# Redesigning a nanobody against hemerythrin

The target is hemerythrin from the Bacteroidota/Chlorobiota group: MSTPAPNALDVRPLPAGRKLPTALAIFEDLEAGDSFVLVDDSDPTALRTGIEAERPGGVRWVALEEGPPVWSVRVRRRLPE

The starting nanobody, numbered sequentially along the chain, is: EVQLVESGGGLVQPGGSLRLSCAASGFPLFVYEMSWVRQAPGKGLEWIGRINIYDIINYNPSLESLVTISRDNSKNTLYLQMNSLRAEDTATYYCARLLHHSLITNTRPYKEVWGQGTTVTVSS

Predicted structure:
């Protein structure tokens, strides 16, 4: 399966237990100021909570598409202060 | 520290089988695409196959009948099962994290991560 689009992580095909670890790995690989688009078939609030718990204050979360059936959000690693 | 370590190589007779292992440390295997690549003596690199984050596996069509890629996430280990080995399969076999994700093109630095290789010699 090809990736859905540049700079996007599509978690819809992943088992539920892999969604957060995968999104975290991508987030941790970002340089400050960089972002990716997360695509999910459910409300990604739990993923947001998990990423923010790992990097408090370091995440900007911008909704791009509200589902159902598909949610898309831009996940950005904030610049350091 | 991010590291890949291959093992399981050795001397095997034609027609034999081997299973190679690639132990990853410093990152979870299942969040990256992982590849097997080989290099026969005096030859260039030959791609064997890859497994992506969705557990979809693609093989070099010329090798597909001889190899099977699998992954054990609980051991953070990638495997290459090889069967019906021939002299031409003599090579150093590498596992590699070659592609971060085409998804992360605005980040950098996706350093390729290679193991040191494990040598398979097929000889009677």
């Amino acid at each position: 399966m090809s990736t859905p689009a540049p700079n996007a992580l599509d978690v819809r095909p992943l088992p539920a237990g892999r969604k957060l670890p995968t999104a975290l790995a991508i987030f941790e690989d970002l340089e400050a100021g960089d972002s990716f688009v997360l695509v999910d078939d459910s409300d990604p609030t739990a993923l947001r909570t998990g990423i923010e718990a790992e990097r408090p204050g370091g995440v900007r979360w911008v909704a791009l598409e509200e589902g159902p059936p598909v949610w898309s959000v831009r996940v950005r690693r904030r610049l350091p202060e | 520290e991010v590291q890949l370590v291959e093992s399981g190589g050795g001397l095997v007779q034609p027609g034999g089988s081997l299973r190679l292992s690639c132990a990853a440390s410093g990152f979870p295997l299942f969040v990256y695409e992982m590849s097997w690549v080989r290099q026969a003596p005096g030859k260039g690199l030959e791609w064997i196959g890859r497994i992506n984050i969705y557990d979809i596996i693609n093989y070099n069509p010329s090798l597909e009948s001889l190899v099977t890629i699998s992954r054990d996430n609980s051991k953070n280990t990638l495997y290459l099962q090889m069967n019906s080995l021939r002299a031409e399969d003599t090579a150093t076999y590498y596992c590699a994290r070659l592609l971060h994700h085409s998804l992360i093109t605005n980040t950098r630095p996706y350093k390729e991560v290679w193991g040191q290789g494990t040598t398979v010699t097929v000889s009677s």

Every structure and binding outcome here comes from computed models of the complex, not from measurement.

## Round 1

The starting nanobody is our first template. Its Tyr54, in CDR2, hydrogen-bonds to the backbone of target Asp10 and rests against Pro13 and Leu14, while its Ser102, in CDR3, grazes target Thr3 and Pro6. Would Tyr54 to Trp with Ser102 to Arg bind better or worse?

Worse, the prediction says, so the template stays. No reliable binding pose emerges. Tryptophan may fit poorly where tyrosine sat, though the arginine could also be responsible.

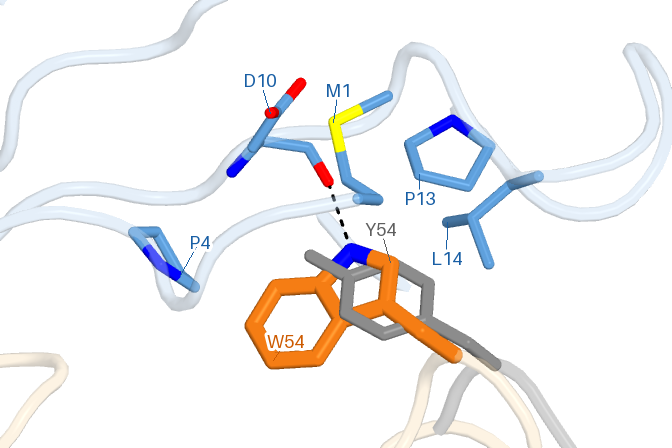
Tyr54 to Trp, with the old side chain gray, the new one orange, and target residues including Asp10, Pro13 and Leu14 blue. The close-ups each come from a single predicted structure, whose polar contacts are dashed; the description keeps to bonds found in a majority of the models.

## Round 2

In CDR1, the binder's Phe30 lies against target Arg18 and Pro21. Is Phe30 to Tyr tolerated alongside Tyr54 to Phe, at the contact with target Asp10?

No, predicted affinity falls, and the variant cannot be placed with confidence. One ring gains a hydroxyl and the other loses one, so a missing hydrogen bond to Asp10 is a plausible cause.

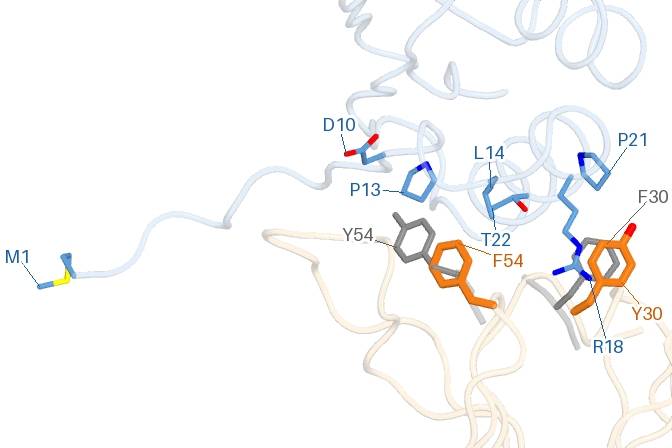
Tyr54 to Phe and Phe30 to Tyr, near target Asp10, Pro13, Leu14, Arg18 and Pro21.

## Round 3

The binder's Tyr54 leans on target Pro13 and Leu14, while nearby Ile56 has no lasting contact. Does Tyr54 to Lys with Ile56 to Phe make a better, worse or equivalent binder?

A worse one in the model, with an uncertain pose. A flexible, charged lysine is probably a poor substitute for a flat ring against these nonpolar residues.

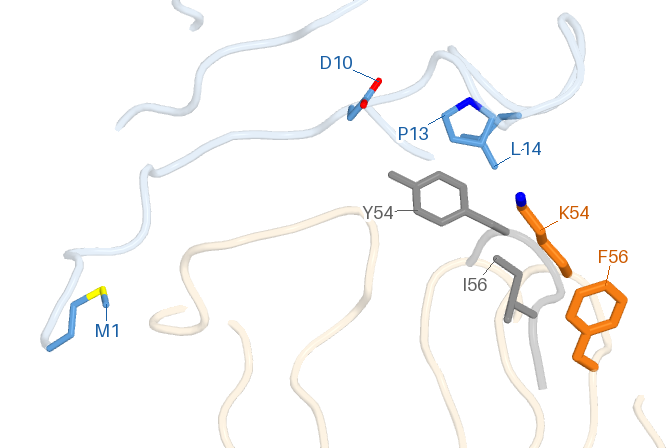
Tyr54 to Lys and Ile56 to Phe, with target Asp10, Pro13 and Leu14.

## Round 4

The binder's Val31, in CDR1, sits against the target helix at Thr22 and Ala25. Its Leu103, in CDR3, meets the target strand at Ala8 and Leu9. Do Val31 to Thr and Leu103 to Gln do anything to binding?

Yes, they are predicted to strengthen it, and this variant becomes the template. The pose shifts: Thr31 keeps valine's partners and adds target Pro21, Gln103 has no steady contact, and binder Ile53 loses a backbone hydrogen bond to target Arg18. Threonine, shaped like valine but more polar, may suit the helix surface, though the pair shares the credit.

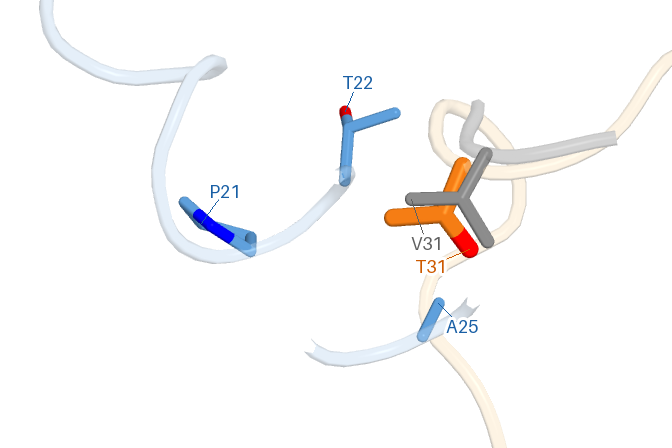
Val31 to Thr, beside target Pro21, Thr22 and Ala25.

## Round 5

In this template's CDR3, Ile104 only brushes target Pro6, Asn7 and Ala8, and Tyr110 just reaches target Asp29. What do Ile104 to Thr and Tyr110 to Met do to the strength of the complex?

Nothing notable is predicted, so neither is kept. The pose moves, and Thr104 settles against target Asn7 with a hydrogen bond, while Met110 stays marginal. The new bond may simply replace one with water.

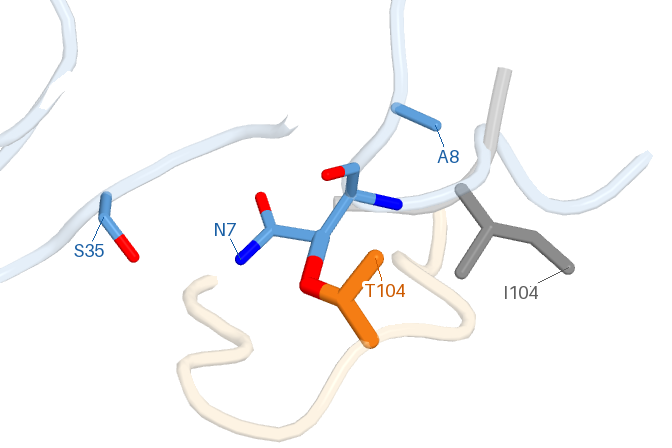
Ile104 to Thr near target Asn7, Ala8 and Ser35, with the old binder overlaid on the new pose.

## Round 6

The binder's Tyr32, in CDR1, hydrogen-bonds to target Asp29, as its Tyr54 does to the backbone of target Asp10. Would Tyr32 to Phe with Tyr54 to Arg bind better or worse than the template?

Far worse, by prediction, and no dependable pose is found. Both tyrosine hydroxyls disappear at once, which probably removes two anchors.

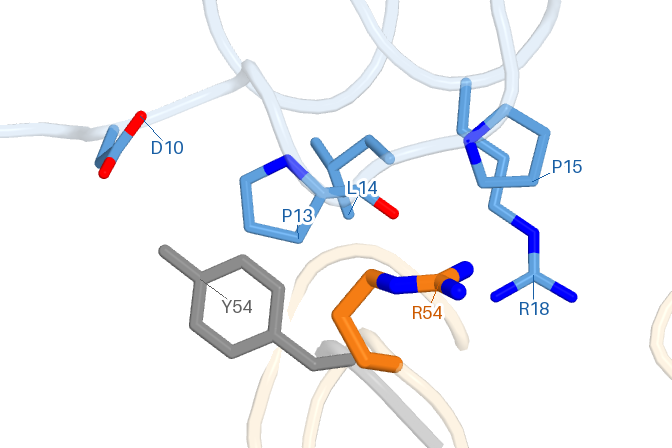
Tyr54 to Arg, overlaid on the earlier pose, near target Asp10, Pro13, Leu14 and Arg18.

## Round 7

The binder's Phe30 covers target Arg18 and Pro21. In CDR3, Asn106 rests on target Asn7 and Thr107 grazes target Asp34. Are Phe30 to Ser, Asn106 to Tyr and Thr107 to Glu tolerated together?

No, modelled affinity drops sharply and the pose becomes unreliable. Serine cannot cover the surface a ring does, and glutamate may be repelled by Asp34, but the three effects cannot be separated.

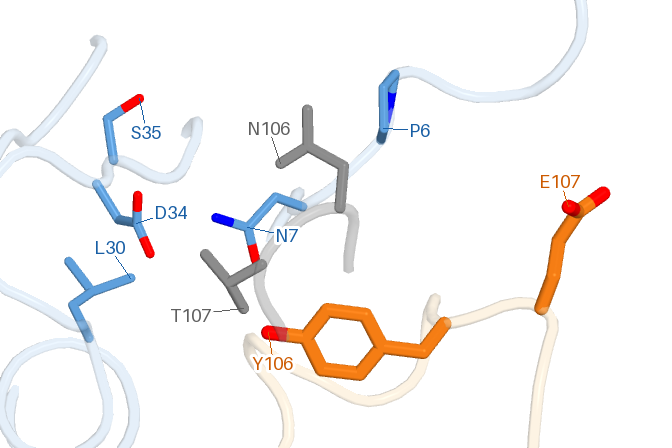
Thr107 to Glu and Asn106 to Tyr, overlaid on the earlier pose, near target Asn7, Leu30 and Asp34.

## Round 8

The binder's Tyr54 engages target Asp10, Pro13 and Leu14, while its Ile104 and Thr105 skim the area around target Asn7. How do Tyr54 to Asp, Ile104 to His and Thr105 to Asn rate: better, worse or equivalent?

Much worse in the prediction, with no convincing placement. Aspartate gives up the ring and brings negative charge near Asp10, either of which could hurt.

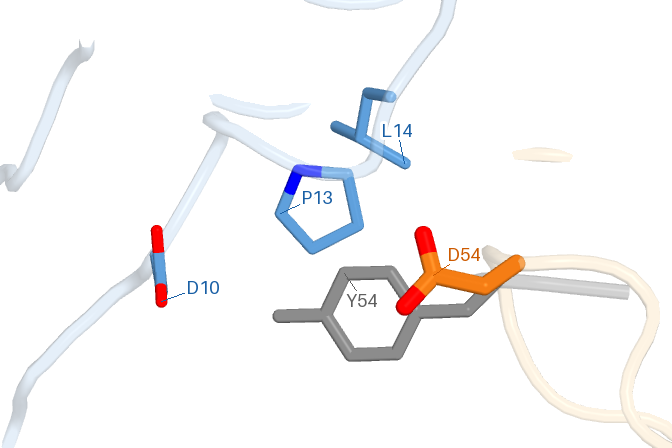
Tyr54 to Asp, overlaid on the earlier pose, with target Asp10, Pro13 and Leu14.

## Round 9

The binder's Thr31 nestles against target Pro21, Thr22 and Ala25, and Arg108 in CDR3 lightly touches target Glu31. Do Thr31 to Met and Arg108 to Tyr affect binding at all?

Yes, they greatly weaken it in the model, leaving the pose unresolved. Methionine may be too long for the space beside the helix, and losing a positive charge near Glu31 could contribute.

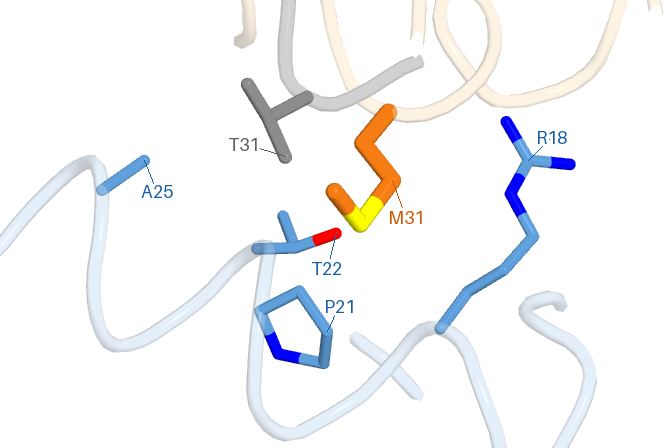
Thr31 to Met, with target Arg18, Pro21, Thr22 and Ala25.

## Round 10

The binder's Thr31 faces that same helix, and its Ile104 brushes target Pro6 through Ala8. What do Thr31 to Leu and Ile104 to Asp do to the complex?

They are predicted to weaken it severely, and no trustworthy pose results. Leucine, like methionine, is larger than threonine, so crowding again seems possible, although the added aspartate clouds the comparison.

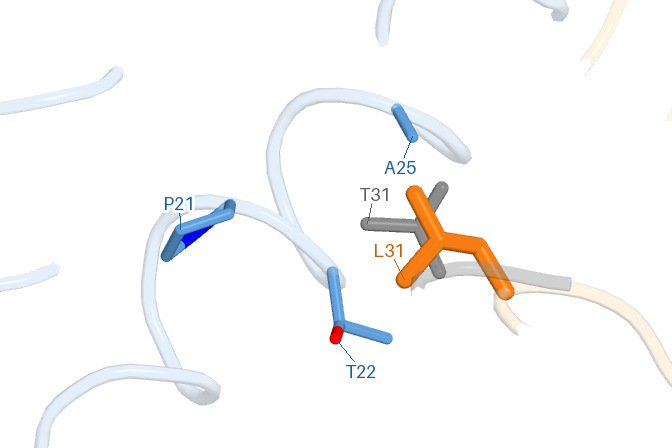
Thr31 to Leu, beside target Pro21, Thr22 and Ala25.

## Round 11

Neither Gln103 nor Pro109 in the binder's CDR3 holds a steady contact with the target. Would Gln103 to Leu with Pro109 to His bind better or worse?

Better, according to the prediction, and both enter the template. In a shifted pose, the restored Leu103 presses against target Asn7, Ala8 and Ile26, while His109 finds no consistent partner. Leucine's nonpolar bridge between strand and helix is the likelier contributor, which suggests that round 4 gained despite its glutamine.

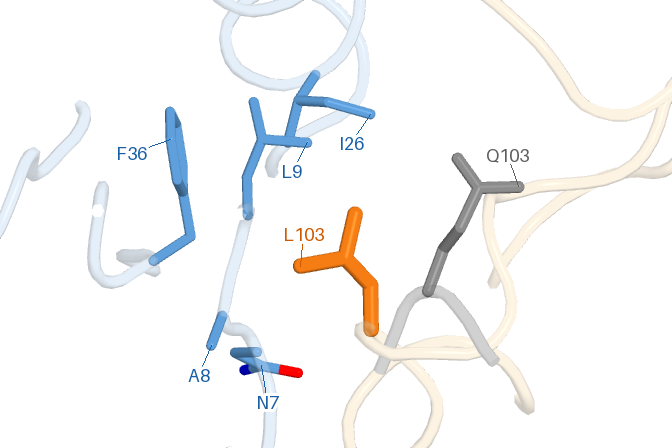
Gln103 to Leu near target Asn7, Ala8, Leu9 and Ile26, with the old binder overlaid on the new pose.

## Round 12

The binder's Phe30 still lies on target Arg18 and Pro21, while Leu99 in CDR3 has no regular target contact. Are Phe30 to Leu and Leu99 to Val tolerated?

No, the computed loss of affinity is large, and the pose is uncertain. Position 30 may need a flat ring as well as hydrophobicity, or Val99 may alter the shape of CDR3.

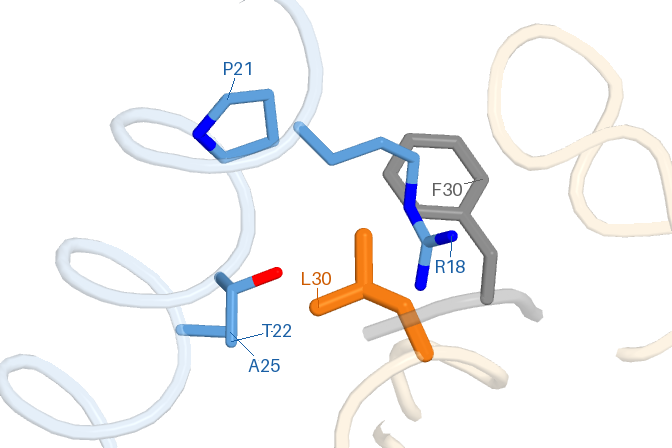
Phe30 to Leu, with target Arg18, Pro21, Thr22 and Ala25.

## Round 13

The pair from round 2 returns on the current template, where Phe30 still meets target Arg18 and Pro21, and Tyr54 still bonds to target Asp10. Is Phe30 to Tyr with Tyr54 to Phe now better, worse or equivalent?

Far worse in the model, again without a reliable pose. The improvements elsewhere apparently do not make up for moving this hydroxyl from one ring to the other.

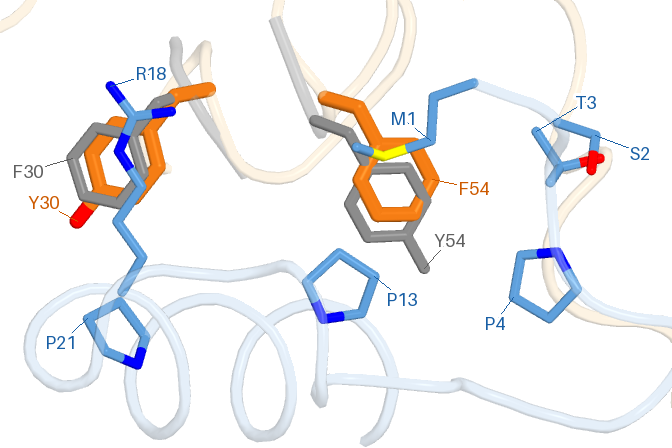
Tyr54 to Phe and Phe30 to Tyr, with target Met1 through Pro4, Pro13, Arg18 and Pro21.

## Round 14

The binder's Tyr32 contacts target Ala25 and Asp29, its Tyr54 holds target Asp10, Pro13 and Leu14, and its Leu103 meets target Asn7, Ala8 and Ile26. Do Tyr32 to Arg, Tyr54 to Lys and Leu103 to Phe change binding?

Yes, predicted binding is much weaker, with no clear placement. Contacts in all three CDRs are altered, and trading two rings for flexible, charged chains seems the most disruptive part.

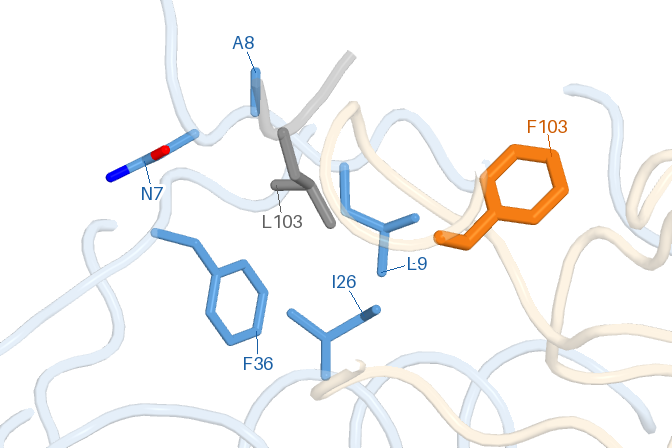
Leu103 to Phe, overlaid on the earlier pose, near target Asn7, Ala8, Leu9 and Ile26.

## Round 15

The binder's Pro28 in CDR1 and Ile56 in CDR2 lack steady contacts, and Thr105 in CDR3 only grazes target Asn7. What do Pro28 to Leu, Ile56 to Thr and Thr105 to Leu do to the strength of the complex?

They strengthen it in the prediction, and all three join the template. Leu105 now rests against Asn7, Leu28 just reaches target Pro21, and Thr56 remains unengaged. The longer reach at 105 is the most visible explanation, though removing a proline could also let CDR1 adjust.

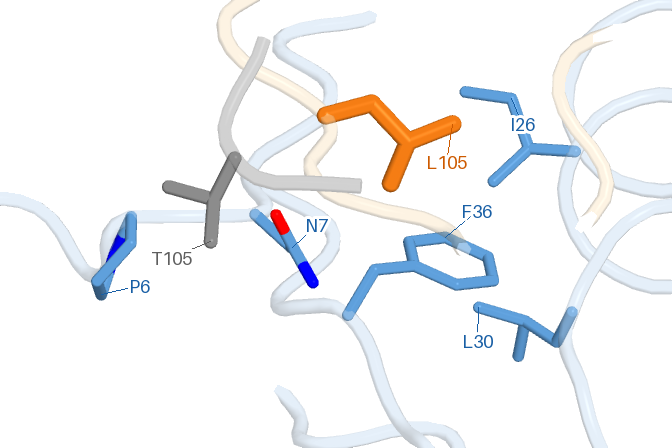
Thr105 to Leu near target Pro6, Asn7, Ile26 and Leu30, with the old binder overlaid on the new pose.

## Round 16

The binder's Thr31 touches target Pro21, Thr22 and Ala25, and its Leu105 touches target Asn7. Would Thr31 to Ala with Leu105 to Thr bind better or worse?

Worse, as modelled. Ala31 keeps only Thr22, Thr105 hardly reaches Asn7, and binder Leu103 loses its packing against target Ala8. Binder Ile53 regains its backbone hydrogen bond to target Arg18, but that apparently cannot offset the thinner packing.

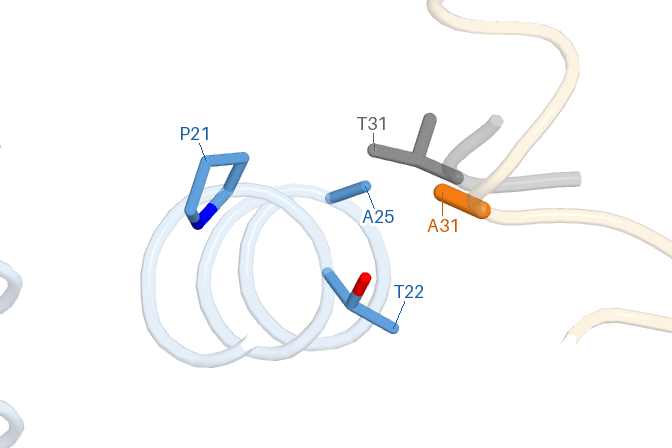
Thr31 to Ala, beside target Pro21, Thr22 and Ala25.

## Round 17

The binder's Thr31 sits on the target helix, and its Tyr54 on target Asp10, Pro13 and Leu14. Are Thr31 to Asn and Tyr54 to Ser tolerated?

No, expected affinity falls steeply and no credible pose appears. Serine keeps a hydroxyl but probably cannot reach as far as tyrosine, and asparagine lacks threonine's compact branched shape.

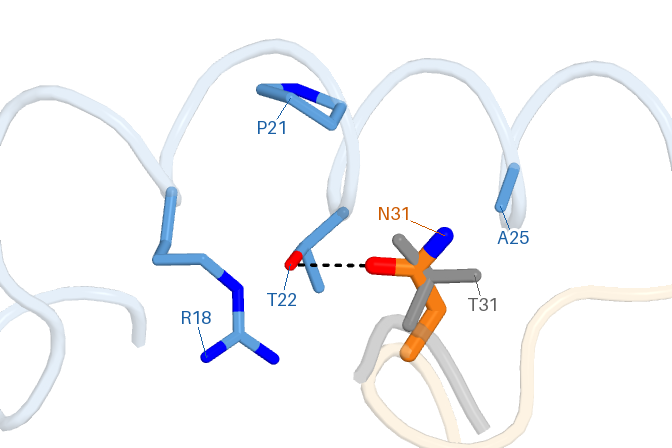
Thr31 to Asn, with target Arg18, Pro21, Thr22 and Ala25.

## Round 18

The binder's Tyr32 leans on target Ala25 and hydrogen-bonds to Asp29, while its Leu103 lies against target Ala8 and Ile26. Does Tyr32 to Leu with Leu103 to Phe give a better, worse or equivalent binder?

A worse one by prediction, so the template stands. Leu32 only brushes target Ile26 and Asp29, and Phe103 contacts target Leu9 and Ile26. Since the phenylalanine still packs, the lost hydrogen bond at position 32 looks the likelier cost.

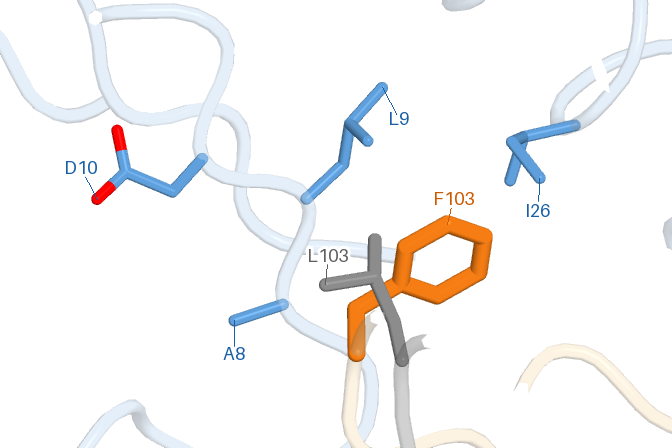
Leu103 to Phe, with target Ala8, Leu9, Asp10 and Ile26.

## The resulting design

The best design is the one from round 15: EVQLVESGGGLVQPGGSLRLSCAASGFLLFTYEMSWVRQAPGKGLEWIGRINIYDTINYNPSLESLVTISRDNSKNTLYLQMNSLRAEDTATYYCARLLHHSLILNTRHYKEVWGQGTTVTVSS

It carries Pro28 to Leu, Val31 to Thr, Ile56 to Thr, Thr105 to Leu and Pro109 to His. It is predicted to bind far better than the starting nanobody, with moderate confidence in the modelled interface.

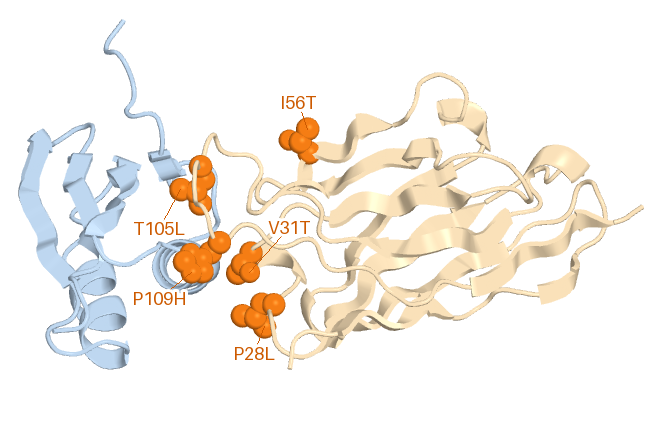
The whole final complex, with the target pale blue, the binder pale orange, and side chains that differ from the start as orange spheres.

## What this target wants from a binder

The predictions favor three aromatic anchors on the binder: Phe30 against target Arg18 and Pro21, Tyr32 bonding to target Asp29, and Tyr54 bonding to the backbone of target Asp10 while covering Pro13 and Leu14. Every variant that replaces one fares worse, even with a similar side chain. No replacement is tested alone, however, so each position's role is an inference.

At binder position 31, the models prefer compact, branched threonine against the target helix, and they also accommodate valine. In CDR3 they favor leucine at 103, against target Ala8 and Ile26, and at 105, against target Asn7. Polar contacts complete the final model: binder Asp55 forms a salt bridge with target Arg18, binder His100 hydrogen-bonds to target Asp29, and binder Arg108 and His109 bond to target Glu31.

The predictions argue against trading the anchor rings for small, aliphatic or charged residues, swapping the ring types at 30 and 54, and making position 31 either larger or smaller. The modelled gains come with those anchors intact and closer packing around them.